Engineer: The target is the TrpR-like protein YerC/YecD from the Microgenomates group: MRTSDRKLNPSLKKQVRKTFAQAIADLRDVDEAEKFLSDFFTASEYEVYTKRLAISYWLKRGRSYHNIRENIKVSSATIASVQEMMKKDGFKLIIKKIEAEEWASQWSEKIKKFIK

The starting antibody Fv is: VH: QVHLEESGGGLVKPGGSLRLSCVASGFNFSSSELSWIRQAPGKGLEWLSYIFGLFPYVSNADSMKGRFTISRDNARSSLYLQVHSLRVEDTAVYYCARDIYSPGSGSESIYHWGQGTLVTVSS VL: QSALTQPPSASGTPGQRVTISCSGSSSNSRFGSVHWYQQLPGTAPKLLIYSNSNRPSGVPDRFSGSRSGTSASLAISGLRSEDEADYYCAAWESNGDAWVFGTGTKVTVL

Predicted starting complex, target first:
Amino acid sequence: MRTSDRKLNPSLKKQVRKTFAQAIADLRDVDEAEKFLSDFFTASEYEVYTKRLAISYWLKRGRSYHNIRENIKVSSATIASVQEMMKKDGFKLIIKKIEAEEWASQWSEKIKKFIK
Amino acid sequence: QVHLEESGGGLVKPGGSLRLSCVASGFNFSSSELSWIRQAPGKGLEWLSYIFGLFPYVSNADSMKGRFTISRDNARSSLYLQVHSLRVEDTAVYYCARDIYSPGSGSESIYHWGQGTLVTVSS
Amino acid sequence: QSALTQPPSASGTPGQRVTISCSGSSSNSRFGSVHWYQQLPGTAPKLLIYSNSNRPSGVPDRFSGSRSGTSASLAISGLRSEDEADYYCAAWESNGDAWVFGTGTKVTVL
């Protein structure tokens, strides 16, 4: 179904978006989420979204456009677009969650217990 | 406890090749950043390369000049450095190390080190 | 290119305070937080100070680090004979996407 073929009722559009967000929020673990993502999105869509996330993380880490291009096949325009998207609150939220998980996993068991 | 153990060093003639290995334990290898650093006899520390874990990403020092290739095998918890076209000036102790990133400060540190493996390039 | 310059040597008598500077070249360089490493003779480097001033667990509080601008300093208070080692600063240089180690300082206890 293509949304460009006809205009969605504003109330229905809001309900469908909320239902989708609720379905994502109800995924219980990485295995379940990976099954959903790999089957629900096309291969092309999934590649775009995973690249977007990777580029955003490398930019957050202060990595150069040059090295990002050498590590992944994207244009400088794509990298610049991701850099603008990272200013949005929803994007900042997912990056913070990834960094929190990475931080917890990087320290010794002793430090991890203390930090929690 | 974090452990990093390098191997694959030895005596090699100029123009030769070696594959250095680093077996890691005591931390989540697949999501970790890892570096190769070398130290020539009586000289300082020289960073060579690292490889990112969470989202694969490689950065190399200019001195690598395409002669050295970093790679990792997450299933074996192993980091590799393939070295080609070796020269006498590549004689050094080669260290494997683990980087730590602090999101709050945005800083990184080379935190855990192996004991090193010696590469001697001599005719 | 990018460089972190340290004095080649420093010395003191037992109980004294020794400081080691680490200065970044300013041309085309953008250095992050400074870390310090101790290398005892014949051994691998060991992290002494990370992120300018933090001590990892197990490092005595007589070791301290500070930073002002492009300059950083390591201080060893209450100098002991076991502190005789080589000391290196290091920082991530974000314009070149590379780690840079300082030139190194040999500390001698007289």
């Amino acid at each position: 179904m293509r949304t460009s073929d006809r205009k969605l009722n504003p109330s229905l559009k809001k309900q469908v978006r909320k239902t989708f967000a609720q379905a994502i929020a109800d995924l219980r673990d990485v295995d379940e989420a990976e099954k959903f993502l790999s089957d629900f999105f096309t291969a092309s869509e999934y590649e775009v979204y995973t690249k977007r996330l990777a580029i955003s993380y490398w930019l957050k880490r202060g990595r150069s456009y040059h090295n990002i291009r050498e590590n992944i096949k994207v244009s400088s325009a794509t990298i610049a677009s991701v850099q603008e998207m990272m200013k949005k609150d929803g994007f900042k939220l997912i990056i913070k969650k990834i960094e929190a998980e990475e931080w917890a996993s990087q320290w010794s068991e002793k430090i991890k217990k203390f930090i929690k | 406890q974090v452990h990093l153990e390098e191997s694959g060093g030895g005596l090699v003639k100029p123009g030769g090749s070696l594959r250095l290995s680093c077996v890691a334990s005591g931390f989540n290898f697949s999501s970790s950043e890892l570096s190769w650093i070398r130290q020539a006899p009586g000289k300082g520390l020289e960073w060579l390369s690292y490889i990112f874990g969470l989202f694969p990403y490689v950065s190399n020092a200019d001195s690598m000049k395409g002669r050295f290739t970093i790679s990792r095998d997450n299933a074996r918890s192993s980091l590799y450095l393939q070295v080609h076209s070796l020269r006498v000036e590549d004689t050094a102790v080669y260290y494997c190390a683990r980087d730590i990133y602090s999101p709050g400060s945005g800083s990184e540190s080379i935190y855990h080190w192996g004991q090193g493996t010696l590469v001697t390039v001599s005719s | 290119q990018s460089a972190l310059t340290q004095p080649p040597s420093a010395s003191g008598t037992p109980g004294q305070r020794v400081t080691i500077s680490c200065s970044g070249s300013s041309s085309n360089s953008r250095f992050g937080s400074v870390h310090w490493y101790q290398q005892l003779p014949g051994t691998a480097p060991k992290l002494l100070i990370y992120s300018n001033s933090n001590r990892p667990s197990g490092v005595p509080d007589r070791f301290s680090g500070s930073r002002s601008g492009t300059s950083a300093s390591l201080a060893i208070s209450g100098l002991r004979s076991e502190d005789e080692a080589d000391y290196y600063c290091a920082a991530w240089e974000s314009n070149g996407d590379a780690w840079v180690f300082g030139t190194g300082t040999k500390v001698t206890v007289l």

How does it sit?

Analyst: All structures and binding effects here come from computation, not experiment. Numbering runs sequentially along each chain. Heavy-chain CDR-H2 lies against the target's helical Tyr57 and Trp58, while CDR-H3 reaches target Glu99 through Trp107. Heavy-chain Glu33 forms a salt bridge with target Arg61, and light-chain CDR-L3 meets the target loop around Arg63.

Engineer: What does heavy-chain P103S + light-chain Y50F do?

Analyst: Heavy-chain Pro103 rests on target Glu99 and Trp103, while light-chain Tyr50 has no stable contact. The variant is predicted to bind more weakly, with no reliable pose. Serine may loosen a loop that proline stiffens, but neither mutation is tested alone.

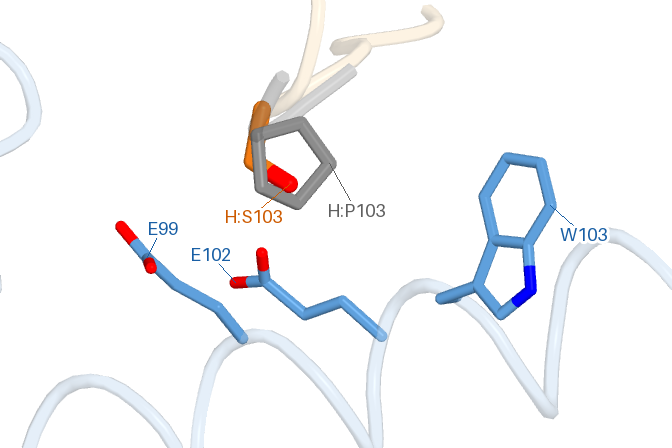
Heavy-chain P103S near target Glu99 and Trp103, with the old side chain gray, the new one orange and target residues blue. Here and below, any dashes link polar atoms that lie close in one sampled model; the discussion ignores those that don't recur across predictions.

Engineer: And heavy-chain L54Y+Y57T?

Analyst: Leu54 touches target Tyr57 and Glu102. Heavy-chain Tyr57 spreads across target Trp58, Arg63, Asn67, Ile68 and Asn71. Computed binding goes down sharply, and the placement is uncertain. Threonine may cover that patch poorly, or the added tyrosine may crowd its neighbors.

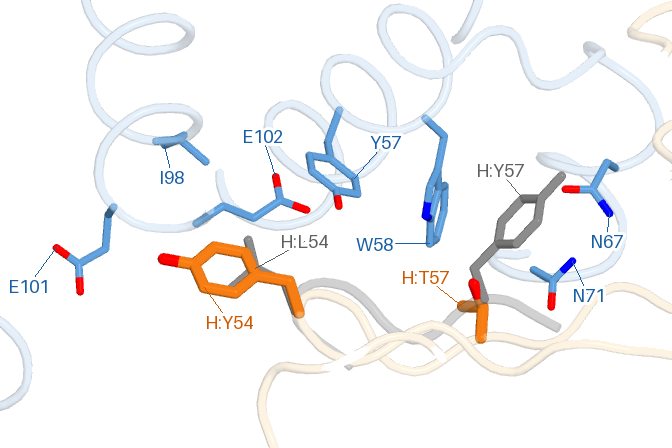
Heavy-chain L54Y+Y57T near target Tyr57, Trp58 and Glu102.

Engineer: What about heavy-chain Y57N+Y111A?

Analyst: Tyr57 covers that same patch, and Tyr111 only grazes target Trp107. Computed binding is essentially unchanged, so the parent sequence stays. Asn57 still touches target Trp58 and hydrogen-bonds to Asn67 and Asn71, while Ala111 makes no lasting contact. New polar bonds may offset the lost packing and CDR-H3's lost bonds to target Gln106.

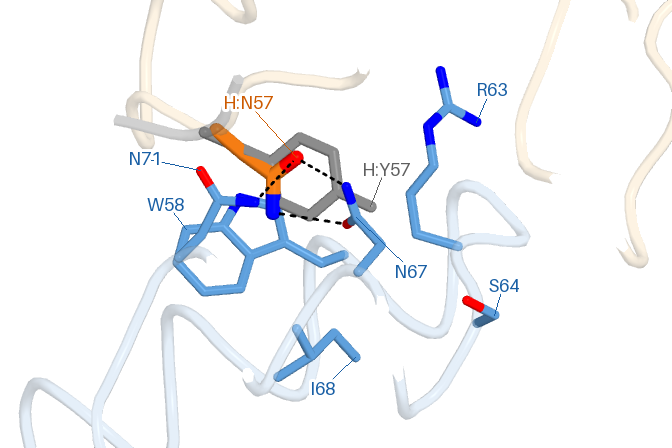
Heavy-chain Y57N near target Trp58, Asn67 and Asn71.

Engineer: How does light-chain D97L fare?

Analyst: Asp97 lies against target Arg63 and hydrogen-bonds to Ser64 and Asn67. The variant is predicted to bind much more weakly and lacks a dependable pose. Leucine's side chain cannot accept hydrogen bonds, which probably matters on this polar surface.

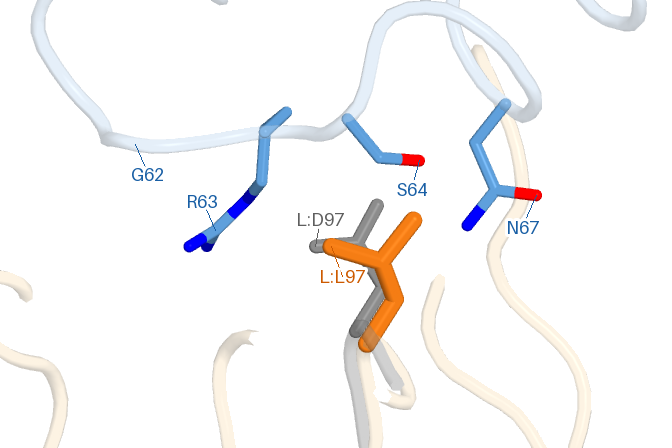
Light-chain D97L, overlaid on the parent sequence's pose, near target Arg63, Ser64 and Asn67.

Engineer: What happens with heavy-chain Y57S+V58I?

Analyst: Beside Tyr57 on the target's Trp58 patch, Val58 bonds through its backbone to target Asn71. Computed binding goes down, and no convincing pose emerges. Serine may be too short to replace the ring's packing.

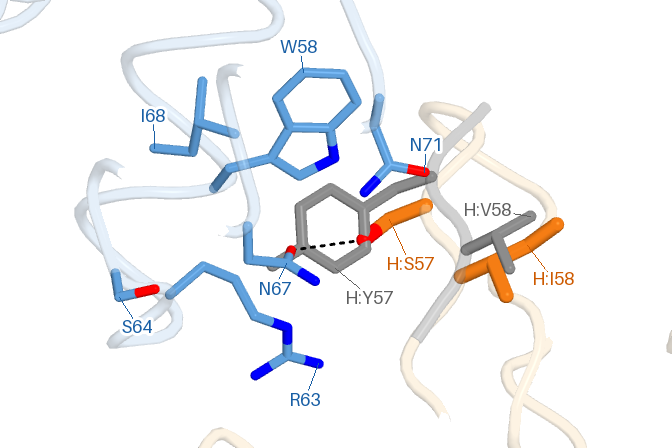
Heavy-chain Y57S+V58I near target Trp58, Ile68 and Asn71.

Engineer: And heavy-chain S59G + light-chain D97L?

Analyst: Ser59 brushes target Asn67, and Asp97 bonds to target Ser64 and Asn67. This pair is predicted to bind more weakly. Gly59 loses contact, and Leu97 merely rests on target Asn67, so missing hydrogen bonds are again a likely cause. The contacts don't explain why the drop is milder than with D97L alone.

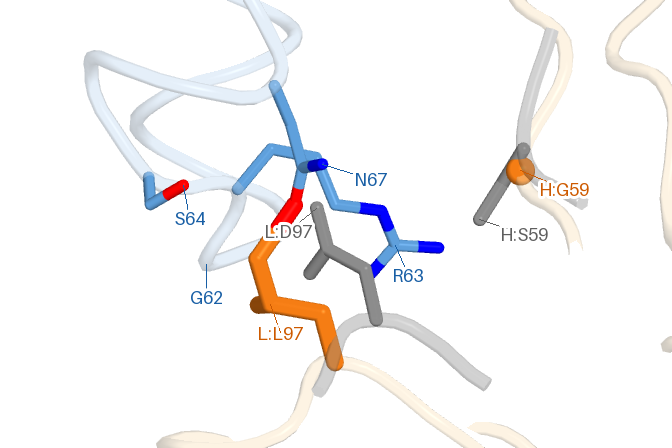
Heavy-chain S59G + light-chain D97L near target Ser64 and Asn67.

Engineer: What does heavy-chain F55L+E108T do?

Analyst: Phe55 nestles among target Leu53, Ala54, Tyr57 and Trp58. Glu108 forms salt bridges with target Arg61 and Arg63. Computed binding goes down steeply, leaving no trustworthy pose. Losing the aromatic ring, the negative charge or both could be responsible.

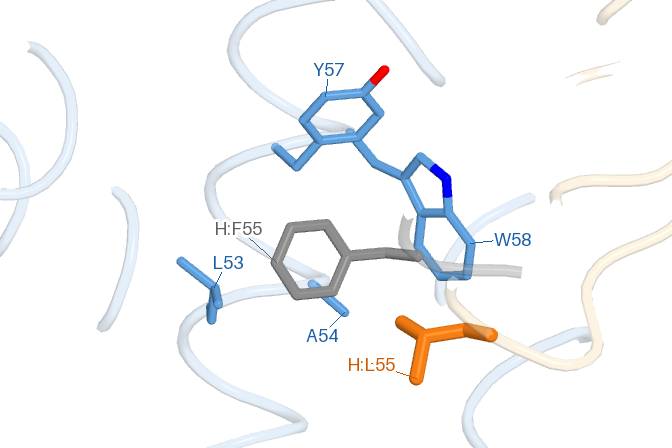
Heavy-chain F55L near target Leu53, Ala54, Tyr57 and Trp58.

Engineer: What about heavy-chain Y57L+V58I?

Analyst: Tyr57 spans the target's Trp58 patch, and Val58's backbone bonds to target Asn71. The variant is predicted to bind more tightly and becomes the parent sequence. Leu57 touches target Trp58, Asn67, Ile68 and Asn71. Ile58's backbone and heavy-chain Ser59 gain bonds to target Asn67, while light-chain Asp97 loses its own. Leucine may let the loop settle closer. It outperforms serine beside the same Ile58, though isoleucine's share is unknown.

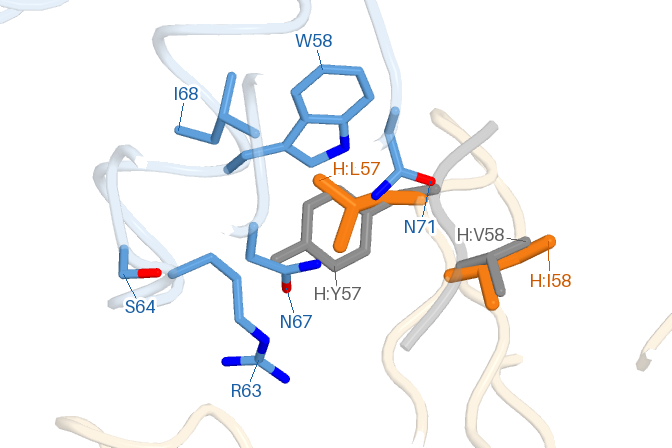
Heavy-chain Y57L+V58I near target Trp58, Asn67, Ile68 and Asn71.

Engineer: How about heavy-chain S59N + light-chain D97F?

Analyst: Ser59 now hydrogen-bonds to target Asn67, and Asp97 to target Ser64. Computed binding goes down. Asn59 touches target Asn67 and Phe97 lies against target Arg63 and Ser64, but neither hydrogen-bonds. Packing seems a poor substitute here.

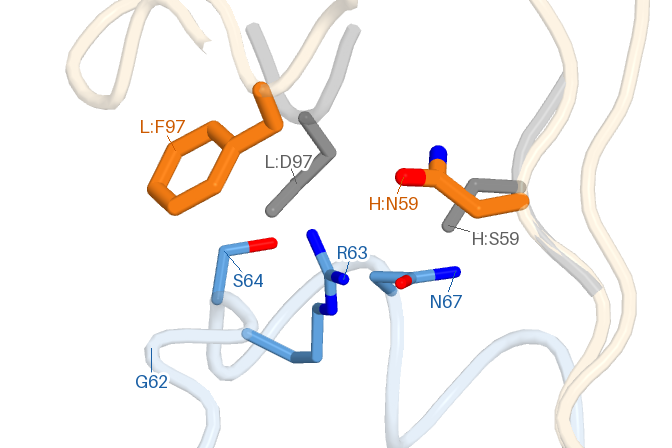
Heavy-chain S59N + light-chain D97F near target Arg63, Ser64 and Asn67.

Engineer: And heavy-chain S31A+P103L?

Analyst: Ser31 skims target Ser105, and Pro103 sits on target Glu99 and Trp103. The pair is predicted to bind more weakly. Leu103 keeps the same partners and Ala31 grazes target Glu102, so contacts explain little. Proline's rigidity may matter, though its effect isn't isolated.

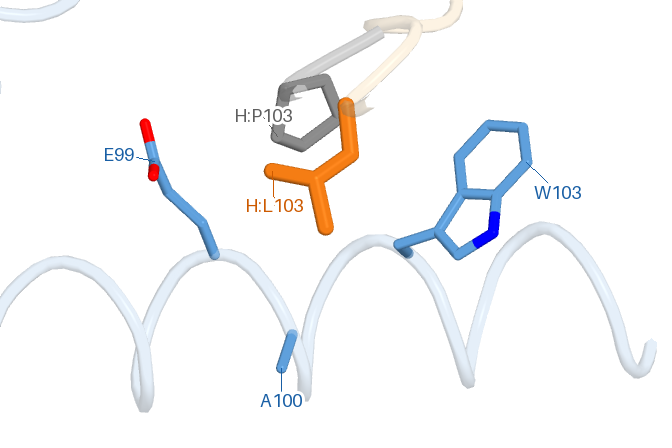
Heavy-chain P103L near target Glu99 and Trp103.

Engineer: What does heavy-chain L57I do?

Analyst: Leu57 touches target Trp58, Asn67, Ile68 and Asn71. With this isomer, computed binding goes down. Ile57 keeps target Trp58 and Asn71 but loses Asn67 and Ile68. Branching next to the backbone probably fits this patch less well.

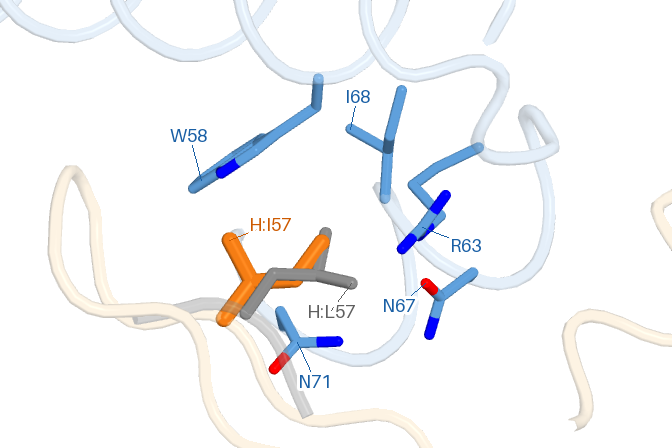
Heavy-chain L57I near target Trp58, Asn67 and Ile68.

Engineer: What about light-chain W92Q?

Analyst: Trp92 leans on target Arg63. The variant is predicted to bind more tightly, so it becomes the parent sequence. Gln92 hardly reaches that arginine, but light-chain Gly96 gains a backbone bond to it, while heavy-chain Ser59 loses its bond to target Asn67. Removing the bulky ring may let the arginine approach the loop's backbone.

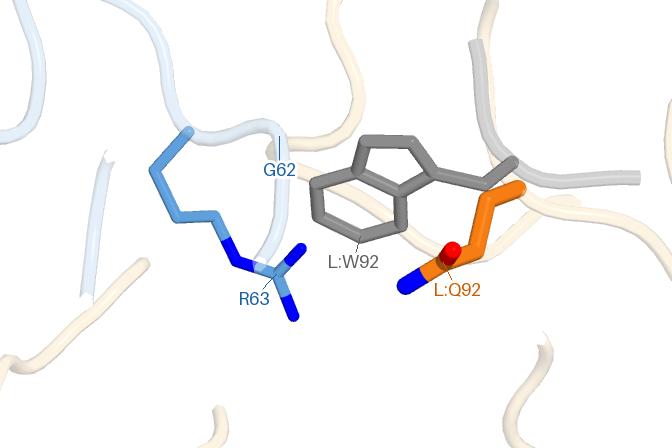
Light-chain W92Q near target Gly62 and Arg63.

Engineer: And heavy-chain F52W + light-chain N95T?

Analyst: Phe52 fits against target Tyr57, Trp58, Arg61 and Arg63. Asn95 lightly touches target Gly62, Arg63 and Ser64. Computed binding goes down by a wide margin. Thr95 keeps those faint contacts, whereas Trp52 loses target Trp58. An oversized ring is the likelier cause, though the mutations aren't separated.

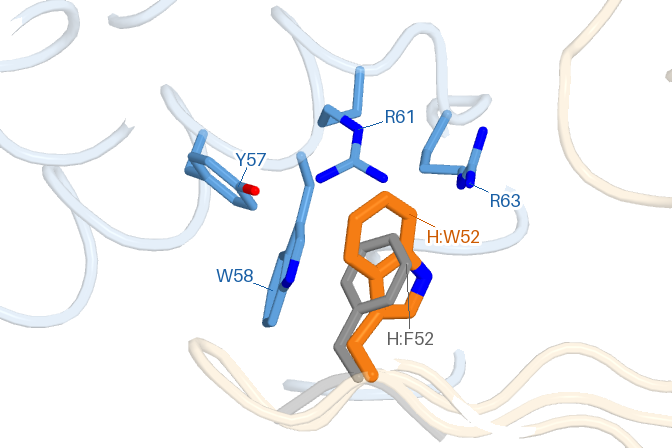
Heavy-chain F52W near target Tyr57, Trp58, Arg61 and Arg63.

Engineer: How does heavy-chain F52R fare?

Analyst: It replaces the same phenyl ring between the target's aromatics and arginines, and is predicted to bind far more weakly. Arg52 loses target Trp58 and brings positive charge near Arg61 and Arg63. Heavy-chain Phe55 also loses contact with target Ile98. Repulsion probably compounds the poorer packing.

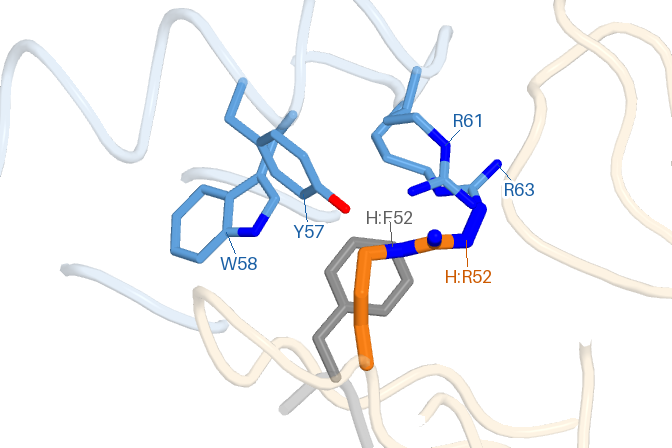
Heavy-chain F52R near target Trp58, Arg61 and Arg63.

Engineer: What happens with heavy-chain L57T + light-chain D97Q?

Analyst: Leu57 covers the target's Trp58 patch, while Asp97 bonds to target Ser64 and touches Asn67. Computed binding goes down heavily, with no settled pose. Threonine branches early like isoleucine, and glutamine is longer than aspartate and uncharged, so either could be responsible.

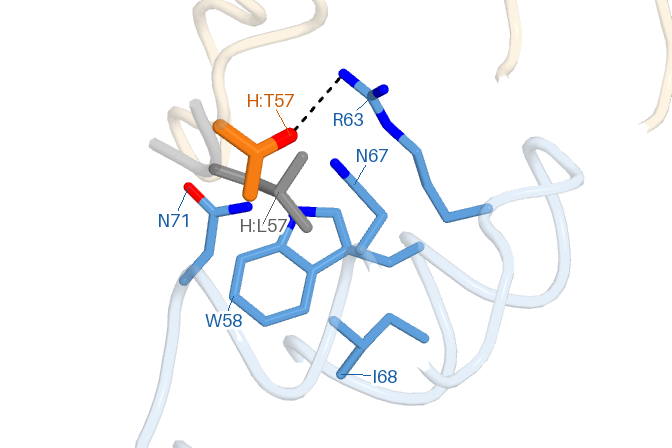
Heavy-chain L57T near target Trp58, Asn67 and Ile68.

Engineer: And heavy-chain Y50V+D99E?

Analyst: Tyr50 presses on target Arg63 and hydrogen-bonds to it, while Asp99 has no consistent contact. The variant is predicted to bind more tightly and becomes the parent sequence. Val50 only grazes the arginine, and Glu99 stays out of contact. However, heavy-chain Leu57 now touches target Arg63, and light-chain Asp97 gains a backbone bond to it and packs against target Ser64. Extra room for the arginine may help, but the credit belongs to the pair.

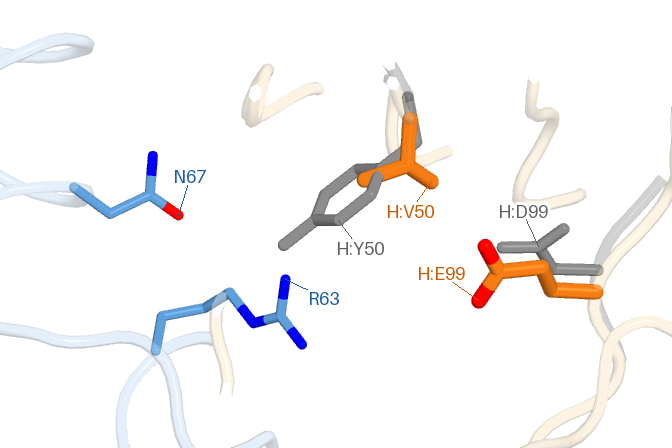
Heavy-chain Y50V+D99E with target Arg63 and Asn67.

Engineer: Which design comes out best overall?

Analyst: That last variant, carrying heavy-chain Y50V+Y57L+V58I+D99E and light-chain W92Q. It is predicted to bind much more tightly than the start, with a confidently modelled interface.

Its sequence is: VH: QVHLEESGGGLVKPGGSLRLSCVASGFNFSSSELSWIRQAPGKGLEWLSVIFGLFPLISNADSMKGRFTISRDNARSSLYLQVHSLRVEDTAVYYCAREIYSPGSGSESIYHWGQGTLVTVSS VL: QSALTQPPSASGTPGQRVTISCSGSSSNSRFGSVHWYQQLPGTAPKLLIYSNSNRPSGVPDRFSGSRSGTSASLAISGLRSEDEADYYCAAQESNGDAWVFGTGTKVTVL

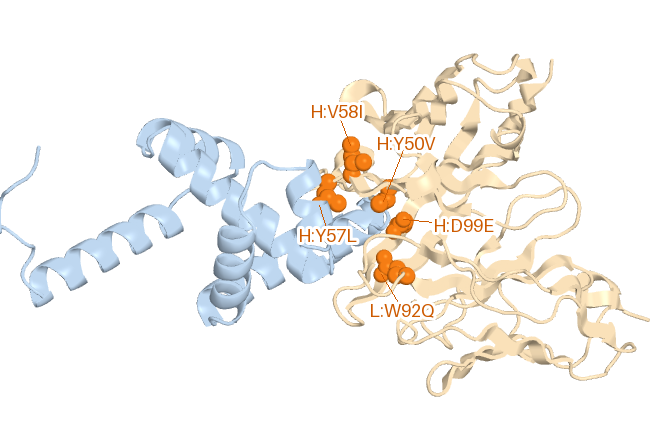
The final complex, with the target pale blue, the binder pale orange and side chains that differ from the start as orange spheres.

Engineer: So what does this target want from a binder?

Analyst: The predictions favor a hydrophobic CDR-H2 against target Tyr57 and Trp58, with phenylalanine at heavy-chain 52 and 55, and Leu57 beside Ile58. Around it, they favor keeping heavy-chain Glu33 and Glu108 paired with the target's arginines, light-chain Asp97 bonded to target Ser64, and heavy-chain Pro103 against target Trp103. The support for Phe55, Glu108 and Pro103 comes from paired mutations, and for Glu33 from contacts alone.

Near target Arg63, they favor smaller side chains at light-chain 92 and probably heavy-chain 50, apparently making room for backbone hydrogen bonds. They disfavor positive charge and probably extra bulk at heavy-chain 52, very short or early-branching side chains at heavy-chain 57, and hydrophobic replacements for light-chain Asp97.